Student: The target is a DUF2384 domain-containing protein from Dokdonella: MSSVPHIAEVLALPDIHTDGDLVEAIAEGLPSATVRRLEGYGFAAAEIFSVVGPERTLRRRIGEKSPLTSREADGLVRMARIAALADDVFGDREKALRWLRKPKQHLLPGHRDTRPIDLVATEHGARLVENRLRQIQYGVFA

The starting binder is a nanobody: QVQLQESGGGLVQAGGSLRLSCAASGNISSLGRMGWYRQAPGKEREFVAAIFRSGRVNYADSVKGRFTISRDNAKNTVYLQMNSLKPEDTAVYYCASFGYDYWGQGTQVTVSS

A model of the two together, with the target as the first chain:
């Protein structure tokens, strides 16, 4: 189900209401300064750079006021989506960040020690993180 | 590197209409979503309306049904048609490149009761 209002809140994008809005905004290019919203959420610089793009590139875009590329914007939105969901699940920003940074068994199939935050660098990895958060939220084990 | 210039503000009686314009100039190849924020004295700036390059639009709940945003990409101009104006619409209206850090200087809209 759509998490767009919560993503827009994390990223301070009040003009974004629907999935369609978000898709078009990404394609048009999100402002590079939006990256600062992830710092404001509490992500470390290294975590942001591993998902969104290299530090030198992002700093240059911010200084030039040039937009993020589609790939960079996808990473940004993915981090915001995971942050918004983790906030919802845990009700506490510090708990959400601690959960994202604490290694988990079997989060990545066949692996015993994977931090959720390290999986967010790819869409497939982020989907695994999102699925685990939803399982915690709803307790769905059939 | 982008300049946004608003025009069309003024004084109008409640129930009246105004049309705001926002002309963009400079290095405009980076413009996408554009639109309007407003700020009343002593209040925080609030979102009013946005229009995507594709023509998709969004409105704040407080203006939905009364305001219409449109754009002319050939002229690099965004318009805000404001109908059924209320005293609470009184504010400085700012044109913005949404999500980008480009803002106009603002145009005053005053709605008398």
């Amino acid at each position: 189900m759509s998490s767009v209002p919560h993503i827009a809140e994390v990223l301070a994008l009040p003009d974004i209401h629907t999935d369609g809005d978000l898709v078009e905004a990404i394609a048009e290019g999100l402002p590079s300064a939006t990256v600062r919203r992830l710092e404001g959420y509490g992500f470390a610089a290294a975590e942001i750079f591993s998902v969104v793009g290299p530090e030198r590139t992002l700093r240059r875009r911010i200084g030039e006021k040039s937009p993020l590329t589609s790939r960079e914007a996808d990473g940004l939105v993915r981090m915001a989506r995971i942050a918004a969901l983790a906030d919802d699940v845990f009700g506490d920003r510090e708990k959400a960040l601690r959960w994202l940074r604490k290694p988990k068994q079997h989060l990545l199939p066949g692996h015993r020690d994977t931090r959720p935050i390290d999986l967010v660098a790819t869409e497939h990895g982020a989907r695994l993180v999102e699925n685990r958060l939803r399982q915690i939220q709803y307790g769905v084990f059939a | 590197q982008v300049q946004l210039q608003e025009s069309g503000g003024g004084l109008v009686q409640a129930g009246g209409s105004l049309r705001l314009s926002c002309a963009a100039s400079g290095n405009i190849s980076s413009l996408g979503r554009m639109g309007w924020y407003r700020q009343a004295p002593g209040k925080e700036r609030e979102f009013v309306a946005a229009i995507f390059r594709s023509g998709r639009v969004n409105y704040a709940d407080s203006v939905k049904g009364r305001f219409t945003i449109s754009r002319d990409n050939a002229k690099n101009t965004v318009y805000l048609q404001m109908n059924s104006l209320k005293p609470e619409d009184t504010a400085v209206y700012y044109c913005a490149s949404f999500g980008y850090d480009y803002w106009g200087q603002g145009t005053q809209v005053t709605v008398s009761s």

Where do they meet?

Tutor: At an acidic patch on the target: helical Asp21, Glu24 and Glu28, flanked by loops carrying Asp15, His17, Gly29, Lys65 and Pro67. Numbering runs sequentially along each chain, without an antibody scheme. All structures and binding changes here are computed predictions, not laboratory measurements.

Student: What does R56K do? The binder's Arg56, in CDR2, lies against the target's Gly20 and Asp21 and forms salt bridges with Asp21 and Glu24.

Tutor: The modelled interaction gets stronger, making this the current lead. Lys56 keeps the Asp21 bridge, and reaches Glu24 in later models. The positive charge still suits these acids, but the contacts don't explain the gain.

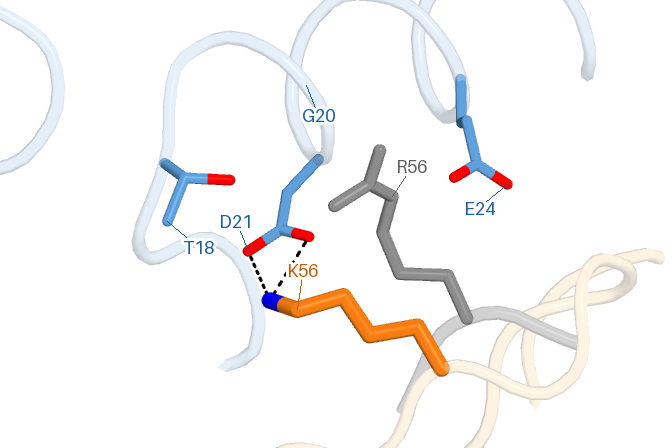
R56K beside target Gly20, Asp21 and Glu24, with the old side chain gray, the new one orange and target residues blue. Only one of the repeated predictions is pictured each time, with dashes for its possible hydrogen bonds; only those that persist from model to model count as bonds in the text.

Student: And G99A, in CDR3? Gly99 only grazes the target's Gly29, Leu30, Pro31 and Pro67.

Tutor: Predicted binding strengthens, and the mutation joins the lead. Ala99 rests against Gly29; its methyl probably fills a small gap and may steady the loop.

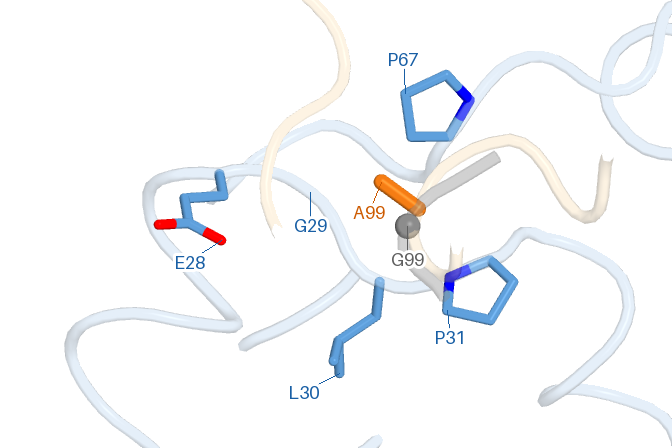
G99A with target Gly29, Leu30, Pro31 and Pro67.

Student: What about G32A/Y100L? Gly32 in CDR1 brushes the target's Glu28, while Tyr100 in CDR3 leans on its Pro67.

Tutor: The modelled interaction is weaker, so the lead stands. Ala32 meets Glu28 and Leu100 still touches Pro67, but the binder's Ala99 leaves Gly29. An aromatic ring may suit that proline better, though either mutation could be responsible.

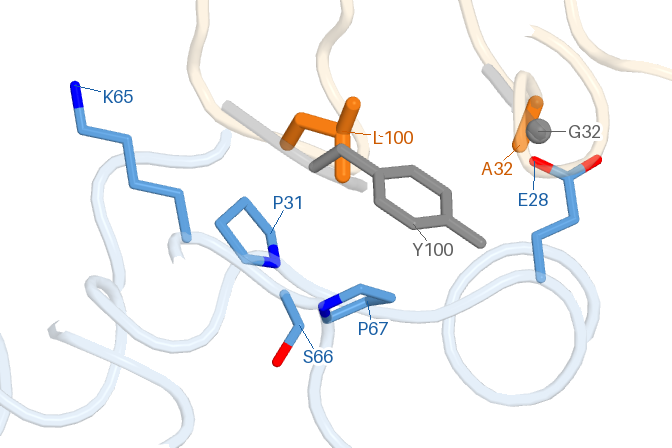
G32A/Y100L with target Glu28, Lys65 and Pro67.

Student: R53P? Arg53 in CDR2 contacts the target's Glu28 and hydrogen-bonds to it through its own backbone.

Tutor: This candidate weakens the modelled interaction and is dropped. Pro53 hardly reaches Glu28, and the hydrogen bond disappears, probably because proline has no backbone NH to donate.

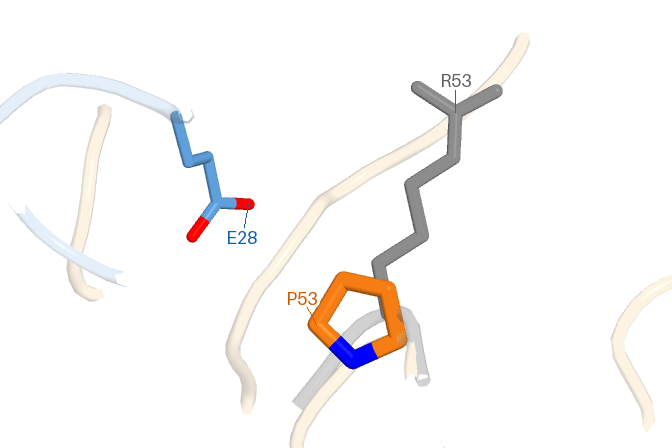
R53P with target Glu28.

Student: How does S54N/A99Y fare? Ser54 hydrogen-bonds to the target's Glu24, and Ala99 sits against its Gly29.

Tutor: Predicted binding is much weaker, leaving the lead unchanged. Asn54 loses the hydrogen bond, while Tyr99 spreads over Glu28, Gly29 and Pro67. The binder's Lys56 also lets go of Glu24. Lost polar contacts or tyrosine's bulk could be the cause.

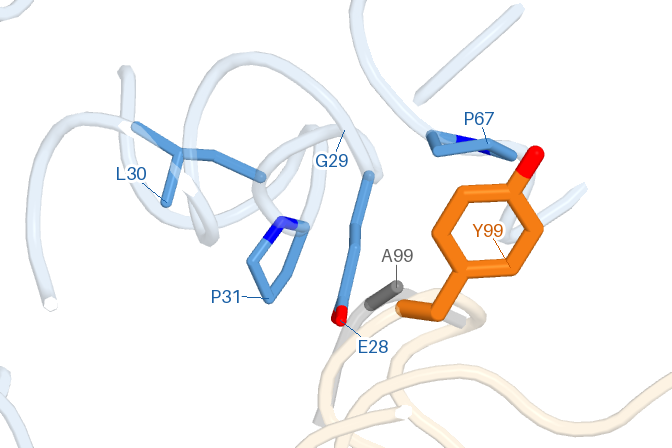
A99Y with target Glu28, Gly29 and Pro67.

Student: And L31I/F98I? Leu31 in CDR1 has no lasting target contact; Phe98 in CDR3 lies against the target's Asp15.

Tutor: The modelled interaction strengthens, and both mutations enter the lead. Ile31 makes no steady contact either, and Ile98 retains Asp15. Nearby, the binder's Arg33 gains a Glu28 salt bridge and a hydrogen bond to Gly29's backbone, and its Phe52 contacts Ala25. The pair may help these neighbours settle, but neither can be credited alone.

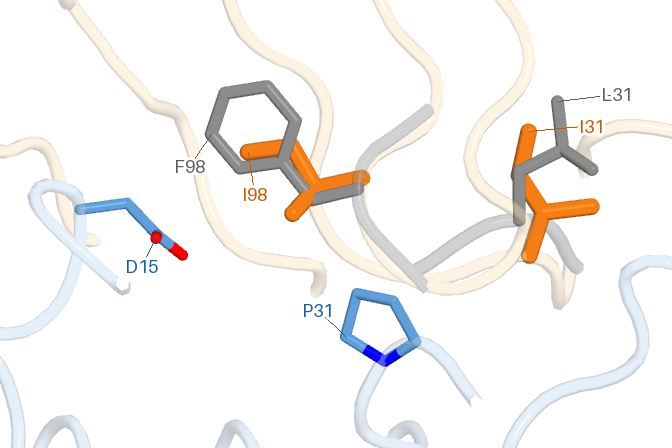
L31I/F98I with target Asp15 and Pro31.

Student: What happens with S54D/D101N? Ser54 bonds to the target's Glu24, and Asp101's backbone to its Lys65.

Tutor: The modelled interaction becomes far weaker, so neither is kept. No reliable binding arrangement emerges. Aspartate beside Glu24 plausibly brings repulsion, although Asn101 may contribute.

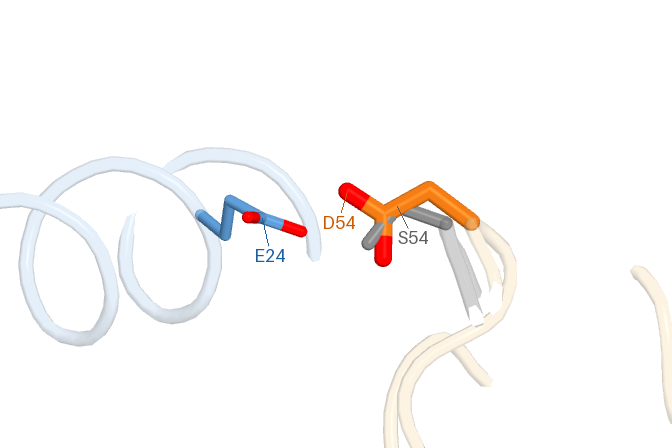
S54D, laid onto the earlier design's pose, with target Glu24.

Student: N58R/A99P? Asn58 in CDR2 touches the target's His17 and hydrogen-bonds to Asp21 and Asp15's backbone. Ala99 now contacts Gly29 and Pro67.

Tutor: Much weaker predicted binding rules this candidate out. Arg58 keeps His17 and forms a salt bridge with Asp21 but loses the Asp15 bond. Pro99 shifts to Glu28, and the binder's Arg33 leaves Ala25 and Gly29. Either mutation might disturb the fit.

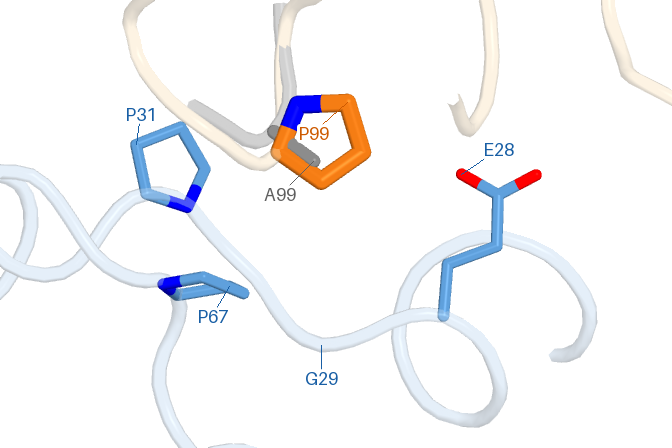
A99P with target Glu28, Gly29 and Pro67.

Student: And N58K/I98T? Asn58 has those same partners, and Ile98 rests on the target's Asp15.

Tutor: Here the modelled interaction is far weaker, and the lead holds. Lys58 pairs with Asp21 but gives up Asp15 and His17, while Thr98 scarcely touches Asp15. The binder's Arg33 loses its Glu28 bridge. Asparagine's hydrogen bonds may matter more than added charge, though position 58 never changes alone.

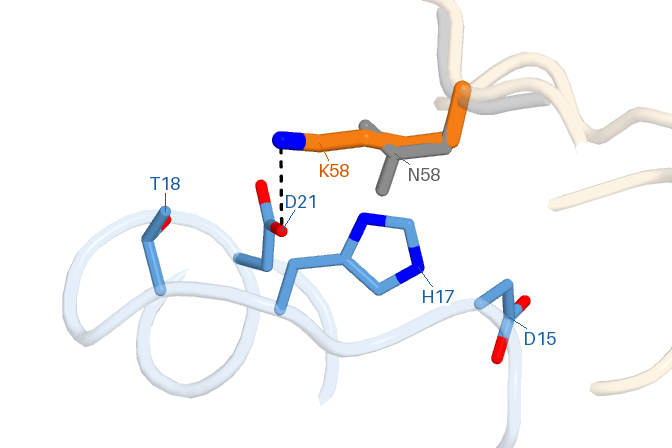
N58K with target Asp15, His17 and Asp21.

Student: What about F52R? Phe52 in CDR2 covers the target's Ile16, Asp21, Glu24 and Ala25.

Tutor: Predicted binding weakens sharply, so phenylalanine stays. Arg52 forms salt bridges with Asp21 and Glu24 and bonds to Asp15's backbone, but abandons Ile16 and Ala25. The binder's Arg53 loses its Glu28 hydrogen bond too. This looks like a nonpolar spot among the acids, better served by a ring.

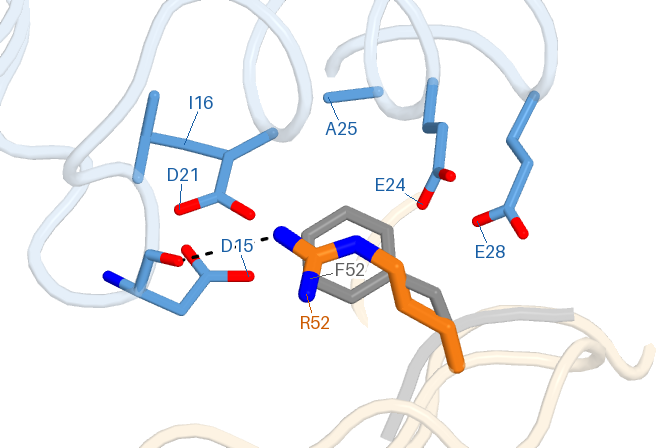
F52R with target Ile16, Asp21, Glu24 and Ala25.

Student: Y59R? Tyr59 in CDR2 only skims the target's His17.

Tutor: The modelled interaction is essentially unchanged, as is the lead. Arg59 also just skims His17, so it is probably too peripheral to matter.

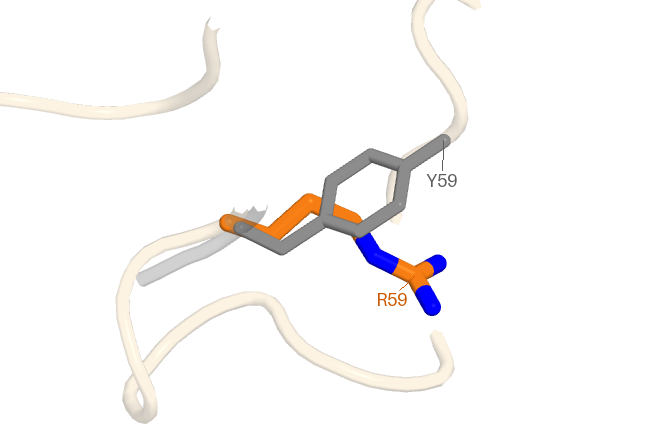
Y59R, with no target residue close enough to be drawn.

Student: How about R33K, in CDR1? Arg33 forms salt bridges with the target's Asp15 and Glu28, touches Ala25 and bonds to Gly29's backbone. Its own backbone bonds to Glu28.

Tutor: The modelled interaction gets much weaker, and arginine stays. Lys33 retains only the Asp15 bridge and the backbone bond to Glu28. The binder's Phe52, Ile98 and Ala99 lose contacts as well. Arginine's broad guanidinium group can apparently link partners that lysine's single amine cannot.

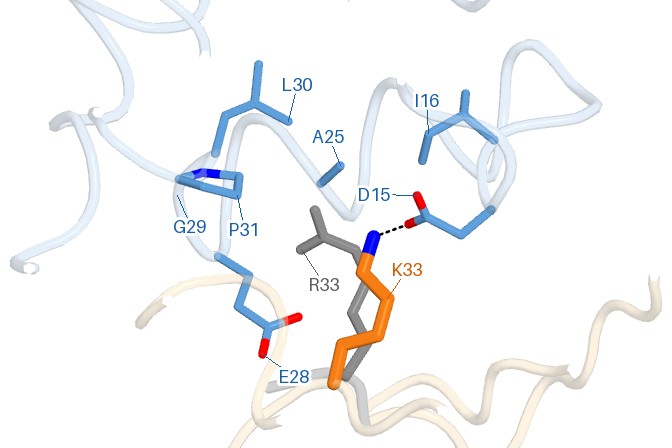
R33K with target Asp15, Ala25, Glu28 and Gly29.

Student: And R33S/Y102I? Arg33 holds that network, while Tyr102 in CDR3 lies along the target's Lys65.

Tutor: Predicted binding is far weaker, so both are discarded. The binder cannot be placed reliably. Serine is presumably too short to span Asp15 and Glu28; Ile102's share is unknown.

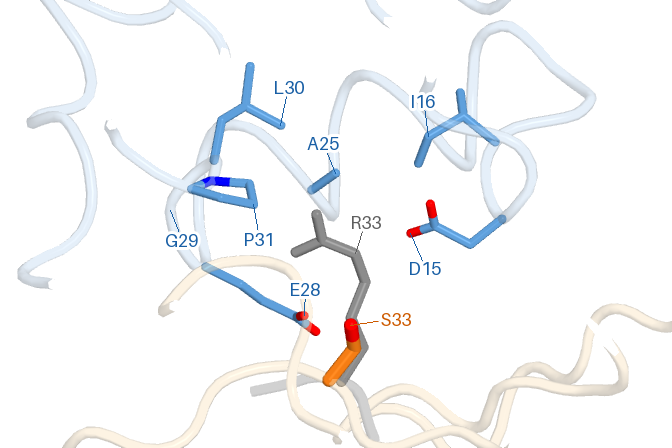
R33S, laid onto the earlier design's pose, with target Asp15, Glu28 and Gly29.

Student: What does R53L do? Arg53 has its contact and backbone bond with the target's Glu28.

Tutor: The modelled interaction stays about level, and the lead keeps arginine. Leu53 preserves both contacts. Together with the proline result, this suggests the backbone NH matters here more than the charge.

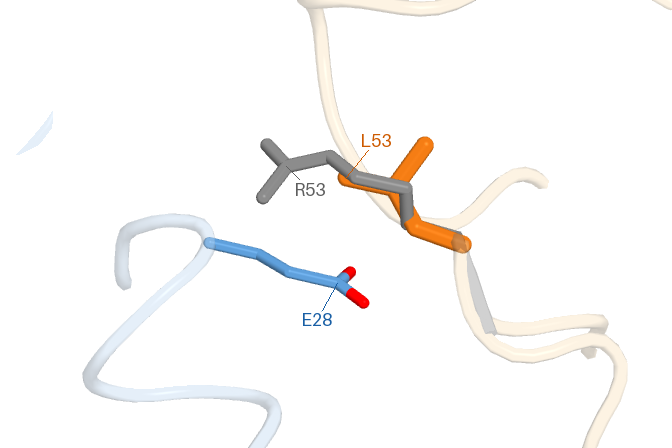
R53L with target Glu28.

Student: A99N? Ala99 sits against the target's Gly29 and Pro67.

Tutor: There is little change in predicted binding, so alanine remains. Asn99 touches Gly29 and hydrogen-bonds to Glu28, but the binder's Arg33 loses its Glu28 bridge and Gly29 bond. Gains and losses may cancel.

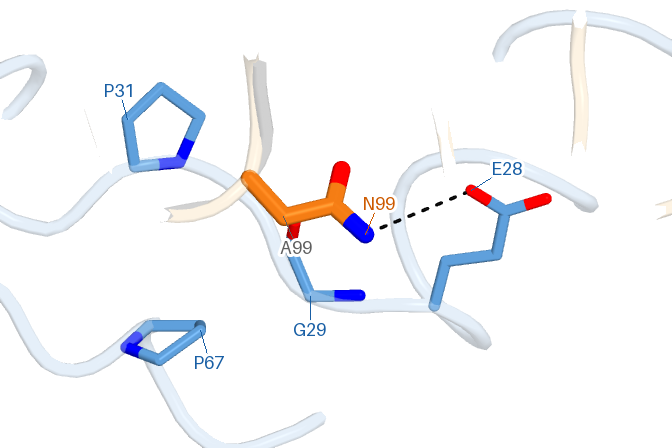
A99N with target Glu28, Gly29 and Pro67.

Student: And R33Y/N58D? Both Arg33 and Asn58 hold the target's Asp15, with Arg33 also reaching Glu28 and Asn58 reaching Asp21.

Tutor: The modelled interaction weakens greatly, and the lead is unchanged. No dependable arrangement is predicted. Tyrosine removes a positive charge and aspartate adds a negative one, both plausibly unfavorable against these acids.

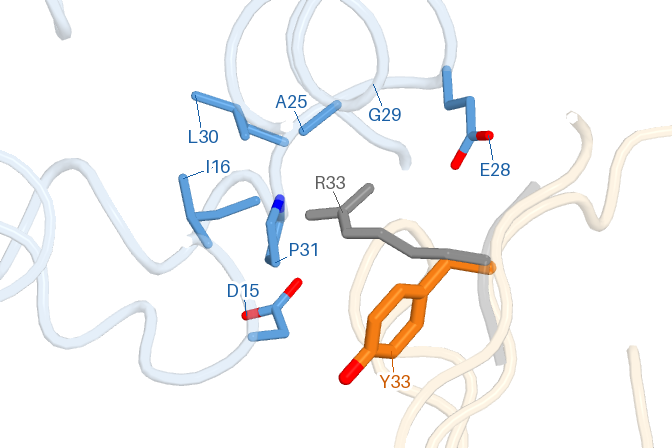
R33Y, laid onto the earlier design's pose, with target Asp15, Glu28 and Gly29.

Student: Which design comes out best overall?

Tutor: L31I/R56K/F98I/G99A, with a confidently modelled interface and much stronger predicted binding than the start: QVQLQESGGGLVQAGGSLRLSCAASGNISSIGRMGWYRQAPGKEREFVAAIFRSGKVNYADSVKGRFTISRDNAKNTVYLQMNSLKPEDTAVYYCASIAYDYWGQGTQVTVSS

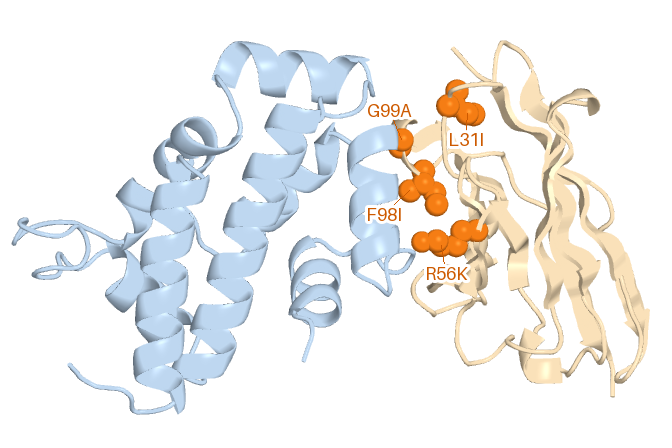
The final complex, with the target pale blue, the binder pale orange and side chains that differ from the start as orange spheres.

Student: So what does this target want?

Tutor: The predictions favor binder Arg33 spanning the target's Asp15 and Glu28, Phe52 covering Ile16 and Ala25, and Lys56 facing Asp21 and Glu24. They favor alanine over glycine at 99, with asparagine tolerated, a backbone NH at 53, and isoleucines at 31 and 98 as a pair. Ser54 and Asn58 seem worth keeping for their hydrogen bonds, though that evidence comes from paired mutations. Framework Phe47 against Pro14, Tyr100 against Pro67, and Asp101 and Tyr102 against Lys65 complete the modelled rim.

Avoid replacing Arg33, even with lysine, putting proline at 53 and, less certainly, placing acids at 54 or 58. Extra positive charge is no shortcut: new salt bridges at 52 and 58 come with lost contacts and much weaker predicted binding.